# Substitutions in a nanobody against a viral putative glutamine amidotransferase

The target, a putative glutamine amidotransferase from Prokaryotic dsDNA virus sp.: MCGIVGYSSQDPKPNHFAILHNLIIESSVRGLHSYGYSFVKDDKLITRKYHELDDISFPVSDKIIYHNRYSTSGDYKNHKNNQPIHIDDMALVFNGVIDMRTKHQMEKAHNITMETDNDGEILIQRCGNDKELITRFVNDIKGSFAGIVLDSENKMFVIRNKKRPCWIFEYENATFIASTRDIFKRVDDTFEPTPIKAGVLYEL

The starting nanobody, numbered sequentially like the target: QVQLVESGGGLVRTGGSLRLSCAASGSNTTINLAKWYRQAPGLQREWIATIFKGGIVFYASSVEGRFTGSRENEETVYLYLNNLEPEDTAVYYCEVFIISQSEGYWGQGTQVTVSS

Computed backbone of the complex, before any changes:
């Protein structure tokens, strides 16, 4: 089971961290086999990846994207399961399936040379940070997608298609993204998140 | 207003145990996230444990298996220090976060001294 979490605020506050940390835990229904996050510092996009959630100490940053994976033993060690997918100046976290084929088949079908085994790289290489290209790409795939992009210019986008849930919640100058409504309600039952519209790209 | 009360430190012999307590009082004082730190003289503050609203606790590798964090209720968390060694001598701090409060809260710290 995989979870995505996003955070954006122009005025990071300690209670935002409490919400963020609890969203991370509630996204981890059966525990964590791997996780990672990305943020921008000094105009550089930084990605950190870990096995086991034994040190939950996010940097103070105005934007954070996060992914975790729970799976049967061994699966989380595969390159395609290591998110965020960070290529050059872009990072992506997503739930879903863009392409189920082998790496070589994906390379041929999409006319790209992949650095990873992760089908999320297809979005990065075909679209870059172009909002219209990302929107069309996500709407055109046959698979399922809910994802968050962060680039080195500290721009953050979220989009889903109709086959994968993604929810948004505003709290005191902060925006939070998580996979499902129940994740937010388990953090605090007074939270009232809303689903993002399928096929629409949001800039955070 | 929120008030944070720390207690439980003191002097103990090697191999001994202590229970540190951190309690919030006031209106709307549900602790949504609590962190325990320690700082020995001349060293940087060290994260020890994080206690989540649901009672799940994550530990630094340096104390895992010896220290236990727990939640008594929505307003109180503990840190049990077991099999203490002289290297555990430090001031122990509780930092708490309450979703309805935009700022975090720190205790004043409680001294733990482990004698040989």
């Amino acid at each position: 089971m995989c979870g995505i979490v996003g955070y954006s605020s122009q005025d990071p506050k300690p209670n935002h961290f409490a919400i963020l940390h609890n969203l991370i835990i509630e996204s981890s229904v059966r525990g964590l086999h791997s996780y990672g996050y990305s943020f921008v510092k000094d105009d550089k996009l930084i990605t950190r990846k870990y096995h086991e959630l034994d040190d939950i100490s996010f940097p103070v940053s105005d934007k954070i994207i996060y992914h975790n994976r729970y799976s049967t033993s061994g699966d989380y060690k595969n390159h395609k399961n290591n998110q965020p997918i960070h290529i050059d100046d872009m990072a992506l976290v997503f739930n879903g399936v863009i392409d189920m084929r082998t790496k070589h088949q994906m390379e041929k079908a999409h006319n790209i040379t992949m650095e990873t085994d992760n089908d999320g790289e297809i979005l990065i290489q075909r679209c870059g940070n172009d909002k219209e290209l990302i929107t069309r790409f996500v709407n055109d795939i046959k698979g399922s997608f809910a994802g968050i992009v962060l680039d080195s210019e500290n721009k953050m986008f979220v989009i889903r298609n109709k086959k994968r849930p993604c929810w948004i919640f505003e709290y005191e100058n902060a925006t939070f993204i998580a996979s499902t409504r129940d994740i937010f309600k388990r953090v605090d039952d007074t939270f009232e998140p809303t689903p993002i519209k399928a096929g629409v790209l949001y800039e955070l | 207003q929120v008030q944070l009360v720390e207690s439980g430190g003191g002097l103990v012999r090697t191999g001994g145990s202590l229970r540190l307590s951190c309690a919030a009082s006031g209106s709307n004082t549900t602790i949504n996230l609590a962190k325990w730190y320690r700082q020995a003289p001349g060293l940087q503050r060290e994260w020890i444990a994080t206690i989540f609203k649901g009672g799940i606790v994550f530990y630094a590798s340096s104390v895992e298996g010896r220290f236990t964090g727990s939640r008594e209720n929505e307003e109180t968390v503990y840190l049990y220090l077991n099999n203490l060694e002289p290297e555990d001598t430090a001031v122990y701090y509780c930092e708490v976060f309450i979703i309805s409060q935009s700022e975090g809260y720190w205790g004043q710290g409680t001294q733990v001294t482990v004698s040989s």

Every structure and verdict here comes from computation rather than measurement.

1. The first mutant has phenylalanine in place of Leu33, which rests against target Ala18 and His21, and asparagine in place of Ile98, which grazes target Asn15. The predicted result is a large loss in binding relative to the parent sequence. No reliable binding pose emerges, so neither substitution can be singled out.

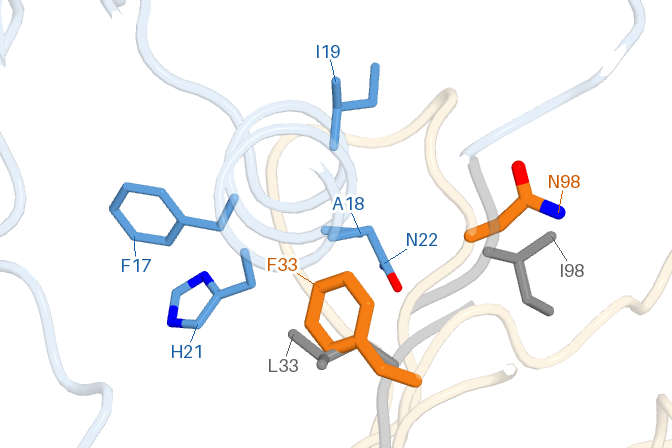
Phe33 and Asn98 overlaid on the parent pose near target Ala18 and His21, with old side chains gray, new ones orange and target residues blue. Here and below, any dashes link polar atoms that lie close in one sampled model; only those that persist from model to model count as bonds in the text.

2. Serine replaces Phe58, a CDR2 residue lying on target Ile25, Leu53, Asp54 and Ile56, and glutamate replaces Ser102, which skims target Lys13, Pro14 and Asn15. In this model, the pair leaves the nanobody much worse at binding. Its placement is uncertain, but serine would plausibly leave a largely hydrophobic patch uncovered.

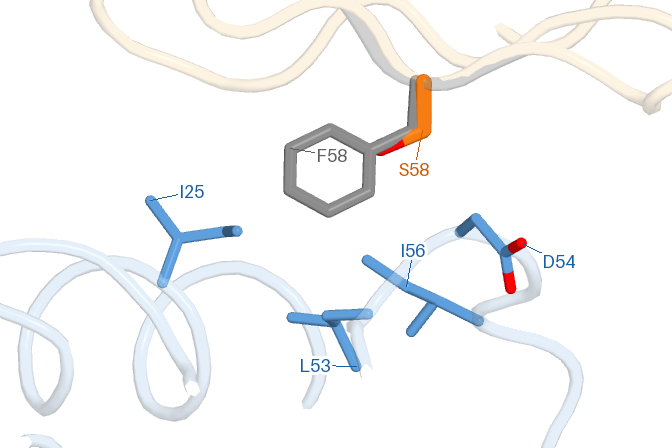
Ser58 overlaid on the parent pose beside target Ile25, Leu53 and Ile56.

3. Tyrosine goes in place of Lys53, which hydrogen-bonds to the backbone of target Val187. Histidine replaces Tyr59 and leucine replaces Gln101, which only brush target Asp54 and Asn15, respectively. By the model's reckoning, this is a weaker binder than the parent. With no dependable pose, losing lysine's hydrogen bond is just one possible cause.

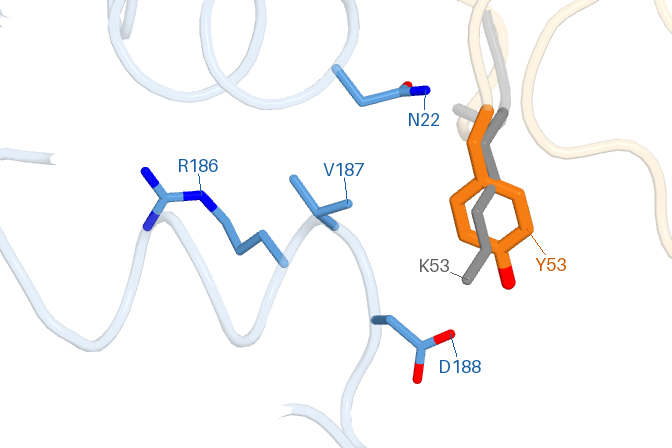
Tyr53 overlaid on the parent pose near target Val187 and Asp188.

4. This mutant has serine in place of Asn32, isoleucine in place of Phe52 and methionine in place of Glu103. On the target, the old residues respectively make a backbone hydrogen bond to Asn22, cover His21 and Ile25, and graze Lys13 and Pro14. Predicted binding falls sharply. The model cannot settle on a pose, perhaps because isoleucine lacks the ring's broad face.

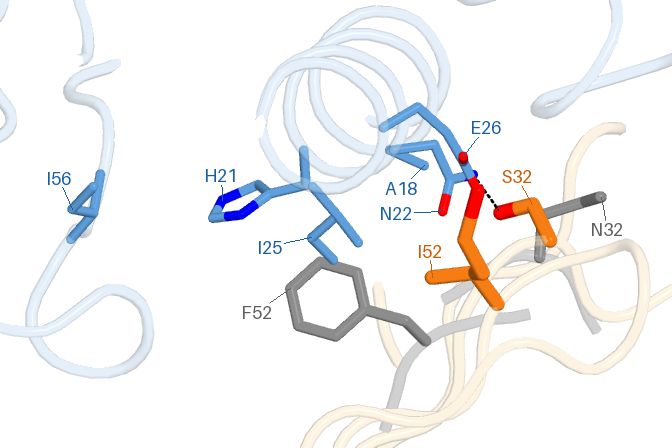
Ile52 and Ser32 with target His21, Asn22 and Ile25.

5. Isoleucine stands in place of Phe58, on the patch around target Leu53, and phenylalanine in place of Ser102, near target Lys13. The model makes this nanobody far worse at binding. No trustworthy pose explains why, though a large ring may not fit where serine sits.

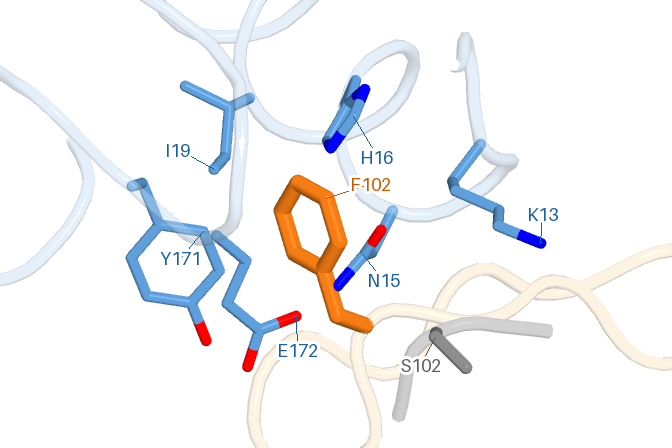
Phe102 overlaid on the parent pose near target Lys13, Asn15 and Tyr171.

6. Asparagine takes the place of Gly54, which has no steady target contact, and glutamate that of Gln101, which grazes target Asn15. The mutant is computed to be a much stronger binder and becomes the parent sequence. Asn54 hydrogen-bonds to target Glu26, and Glu101 makes a backbone hydrogen bond to target Asn15. An amide donor suits glutamate's carboxylate, although either substitution could be responsible.

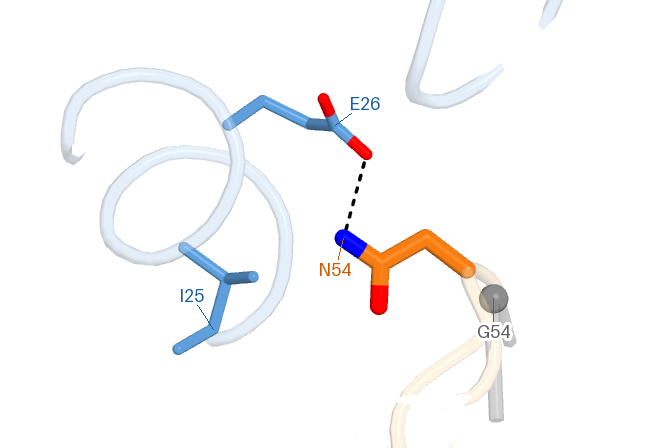
Asn54 with target Ile25 and Glu26.

7. Serine goes in place of Asn32, with its backbone bond to target Asn22, and valine in place of Ser102, which now leans on target Lys13. The prediction is a large loss against the parent. The pose is unresolved, and since both positions also changed in earlier losses, either could be at fault.

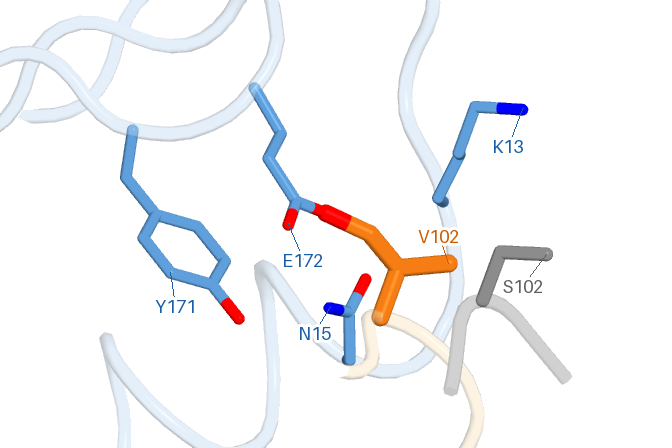
Val102 near target Lys13 and Asn15.

8. Here tyrosine replaces Phe52, over target His21 and Ile25, and threonine replaces Phe97, over target Pro14 and Ala18. Leucine replaces Ile99, a CDR3 residue that nestles against target Ile19, Tyr171 and Phe191 and makes backbone hydrogen bonds to Asn15 and Tyr171. Modelled binding is about the same, and the parent stays.

All three keep their contacts, which probably explains the tie, and Thr97 also reaches target Asn15. Binder Asn32 adds contacts with target Ala18 and Asn22, and binder Lys53 forms a salt bridge with target Asp188, while Glu101 loses its backbone bond.

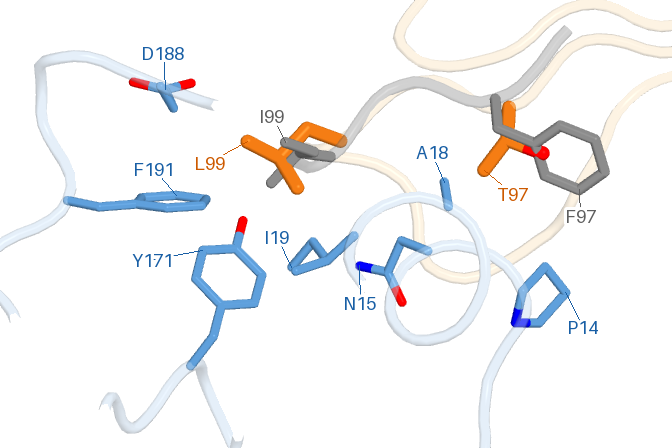
Leu99 and Thr97 with target Pro14, Ala18, Ile19, Tyr171 and Phe191.

9. Proline sits in place of Phe52, which covers target His21 and Ile25, and threonine in place of Ser102, beside target Lys13. The model rates this a far weaker binder than the parent. It offers no firm pose, but proline removes the aromatic surface and could distort CDR2.

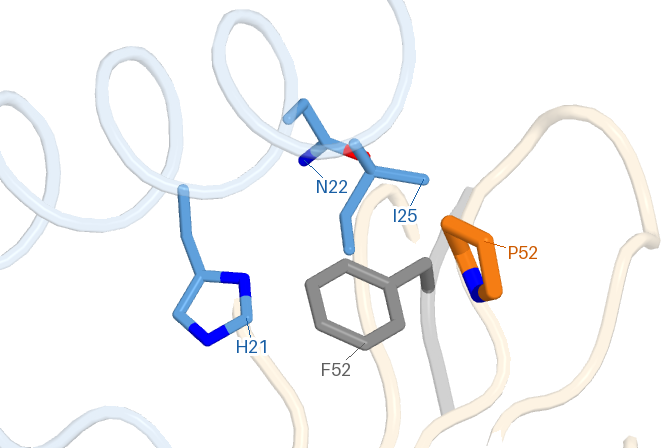
Pro52 with target His21, Asn22 and Ile25.

10. Arginine replaces Lys53, which has a backbone hydrogen bond to target Asn22 as well as its bond to target Val187. Isoleucine replaces Gly104, which just meets target Pro14. The expected result is a large drop in binding, without a credible pose. Arginine keeps the charge, so its bulkier tip, or crowding at position 104, may be to blame.

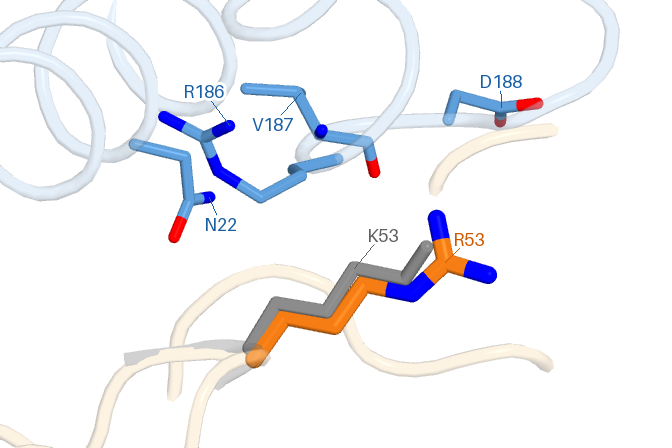
Arg53 overlaid on the parent pose near target Asn22, Val187 and Asp188.

11. This mutant carries leucine in place of Phe58, which covers target Ile25, Leu53 and Ile56, and aspartate in place of Ser102, against target Lys13. In the model, it binds far worse and has no settled pose. Every mutant that alters Ser102 has now lost heavily, hinting that serine matters, although it never changes alone.

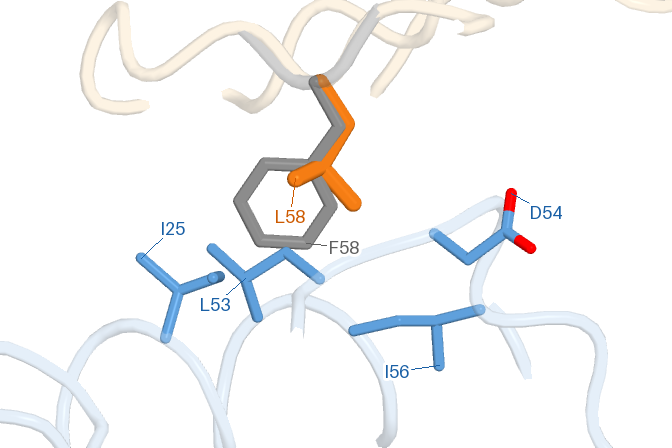
Leu58 overlaid on the parent pose beside target Ile25, Leu53 and Ile56.

12. Asparagine goes in place of Ile98, at the edge of target Asn15, and valine in place of Ile99, which contacts target Ile19, Tyr171 and Phe191. The computed verdict is a much weaker binder than the parent. Val99 keeps both backbone bonds and touches Ile19, but no longer packs against either aromatic residue. It is probably too short, though Asn98, still grazing Asn15, may contribute.

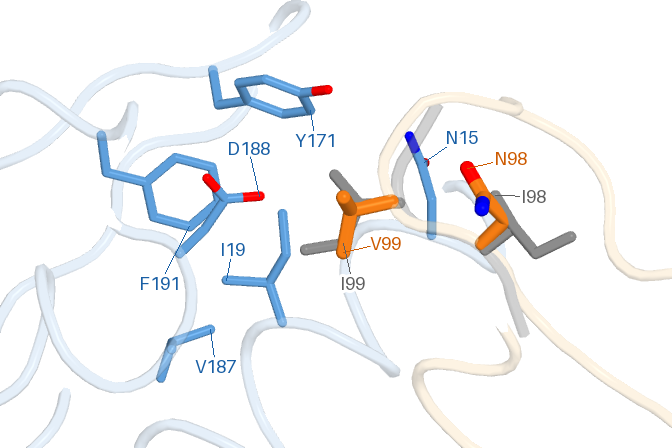
Val99 and Asn98 with target Asn15, Ile19, Tyr171 and Phe191.

13. Tyrosine replaces Phe52 over target His21 and Ile25, phenylalanine replaces Ile99 against target Ile19, Tyr171 and Phe191, and leucine replaces Ser100, which brushes target Asn15 and Tyr171. The prediction is a steep loss in binding, with no reliable pose. Tyr52 was tolerated in mutant 8, so the added bulk in CDR3 is the likelier cause.

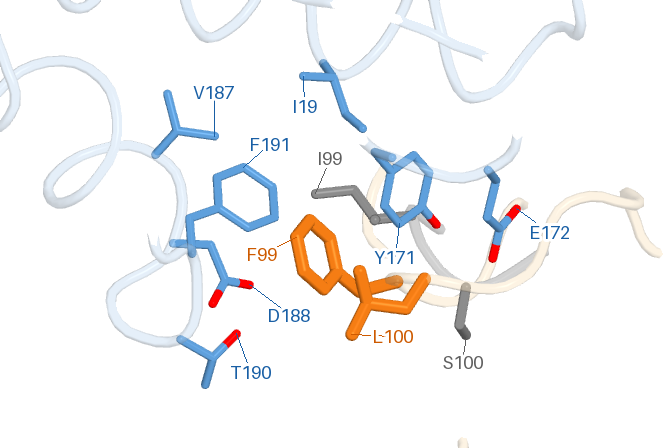
Phe99 and Leu100 near target Ile19, Tyr171 and Phe191.

14. Leucine stands in place of Phe52, on target His21 and Ile25, and arginine in place of Lys53, bonded to target Asn22 and Val187. The pair appears in the model to leave binding far worse. The pose is unclear, but the result fits both earlier suspicions, that position 52 needs a ring and position 53 prefers lysine.

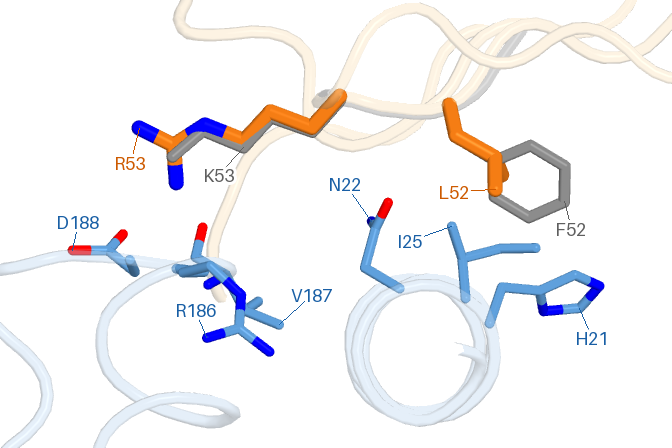
Leu52 and Arg53 overlaid on the parent pose near target His21, Ile25 and Val187.

15. Phenylalanine goes in place of Asn32, whose backbone bonds to target Asn22. Tyrosine replaces Phe52, over target His21 and Ile25, and leucine replaces Phe58, over target Ile25, Leu53 and Ile56. By the model's reckoning this is a stronger binder, and it becomes the parent sequence.

Phe32 keeps the backbone bond and spreads over target Ile19, Val187, Asp188 and Phe191. Tyr52 adds target Asn22, and Leu58 touches target Leu53 and Asp54. Binder Lys53 gains the salt bridge to target Asp188, and Glu101 loses its backbone bond. Burying more hydrophobic surface under Phe32 is a plausible reason, though untested alone. Leu58 is tolerated here, which points toward Asp102 as the trouble in mutant 11.

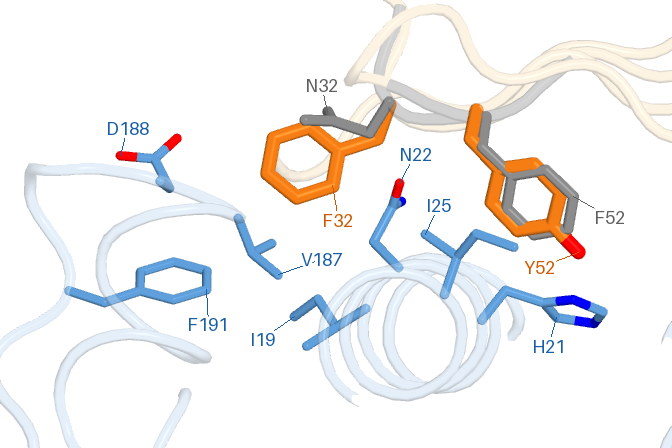
Phe32 and Tyr52 with target Ile19, His21, Ile25, Val187 and Phe191.

16. Methionine takes the place of Leu33, on target Ala18 and His21, and leucine that of Ile99, against target Ile19, Tyr171 and Phe191. The predicted result is a gain in binding, and both substitutions are kept.

Met33 touches only Ala18, while Leu99 preserves all of isoleucine's contacts. Binder Phe32 shifts onto target Ala18 and Asn22, giving up its backbone bond and its hold on Asp188 and Phe191. Binder Ser102 gains a backbone-to-backbone hydrogen bond with target Asn15. The loops may seat better, but these trades do not clearly explain the gain.

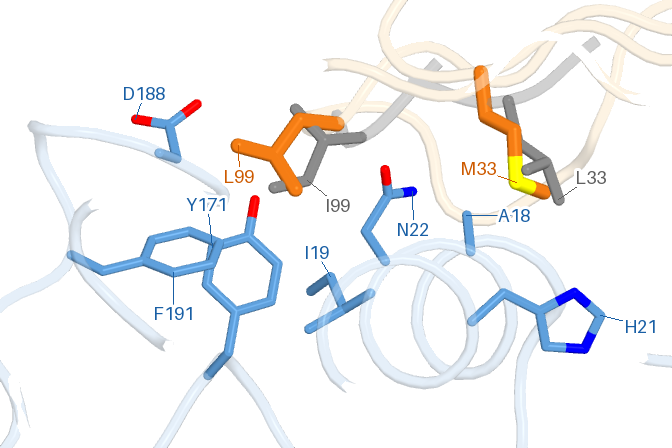
Leu99 and Met33 with target Ala18, Ile19, Tyr171 and Phe191.

Mutant 16 is the best overall and is predicted to bind far better than the start. It carries Phe32, Met33, Tyr52, Asn54, Leu58, Leu99 and Glu101: QVQLVESGGGLVRTGGSLRLSCAASGSNTTIFMAKWYRQAPGLQREWIATIYKNGIVLYASSVEGRFTGSRENEETVYLYLNNLEPEDTAVYYCEVFILSESEGYWGQGTQVTVSS

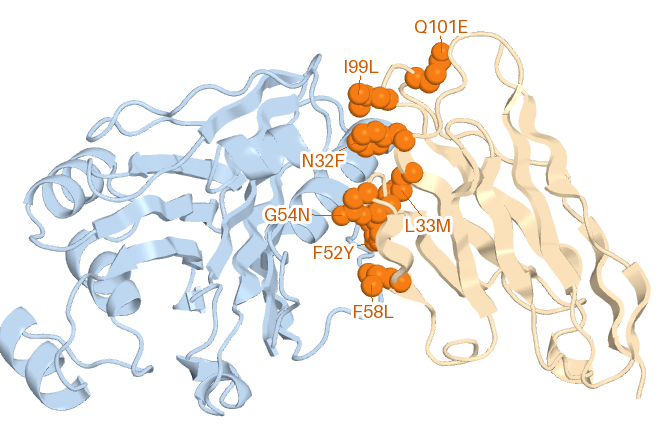
The final complex, with the target pale blue, the nanobody pale orange and the substituted side chains as orange spheres.

The predictions favor hydrophobic cover along the target helix from Pro14 to Ile25. That means phenylalanine at binder position 32, methionine or leucine at 33, and phenylalanine or tyrosine at 52. Binder position 99 suits leucine or isoleucine against target Ile19, Tyr171 and Phe191, and position 58 suits leucine or phenylalanine against target Ile25, Leu53 and Ile56. Binder Phe97 covers target Pro14 and Ala18, and framework Trp47 rests on target Asp55.

Around this core, the model favors polar anchors: binder Lys53 for target Val187 and Asp188, binder Asn54 for target Glu26, and CDR3 backbone bonds to target Asn15 and Tyr171. It disfavors mutants that replace Lys53 or Ser102, remove the ring at 52, shrink or enlarge residue 99, or put serine at 32 or asparagine at 98. Because every mutant combines substitutions, these preferences remain inferences.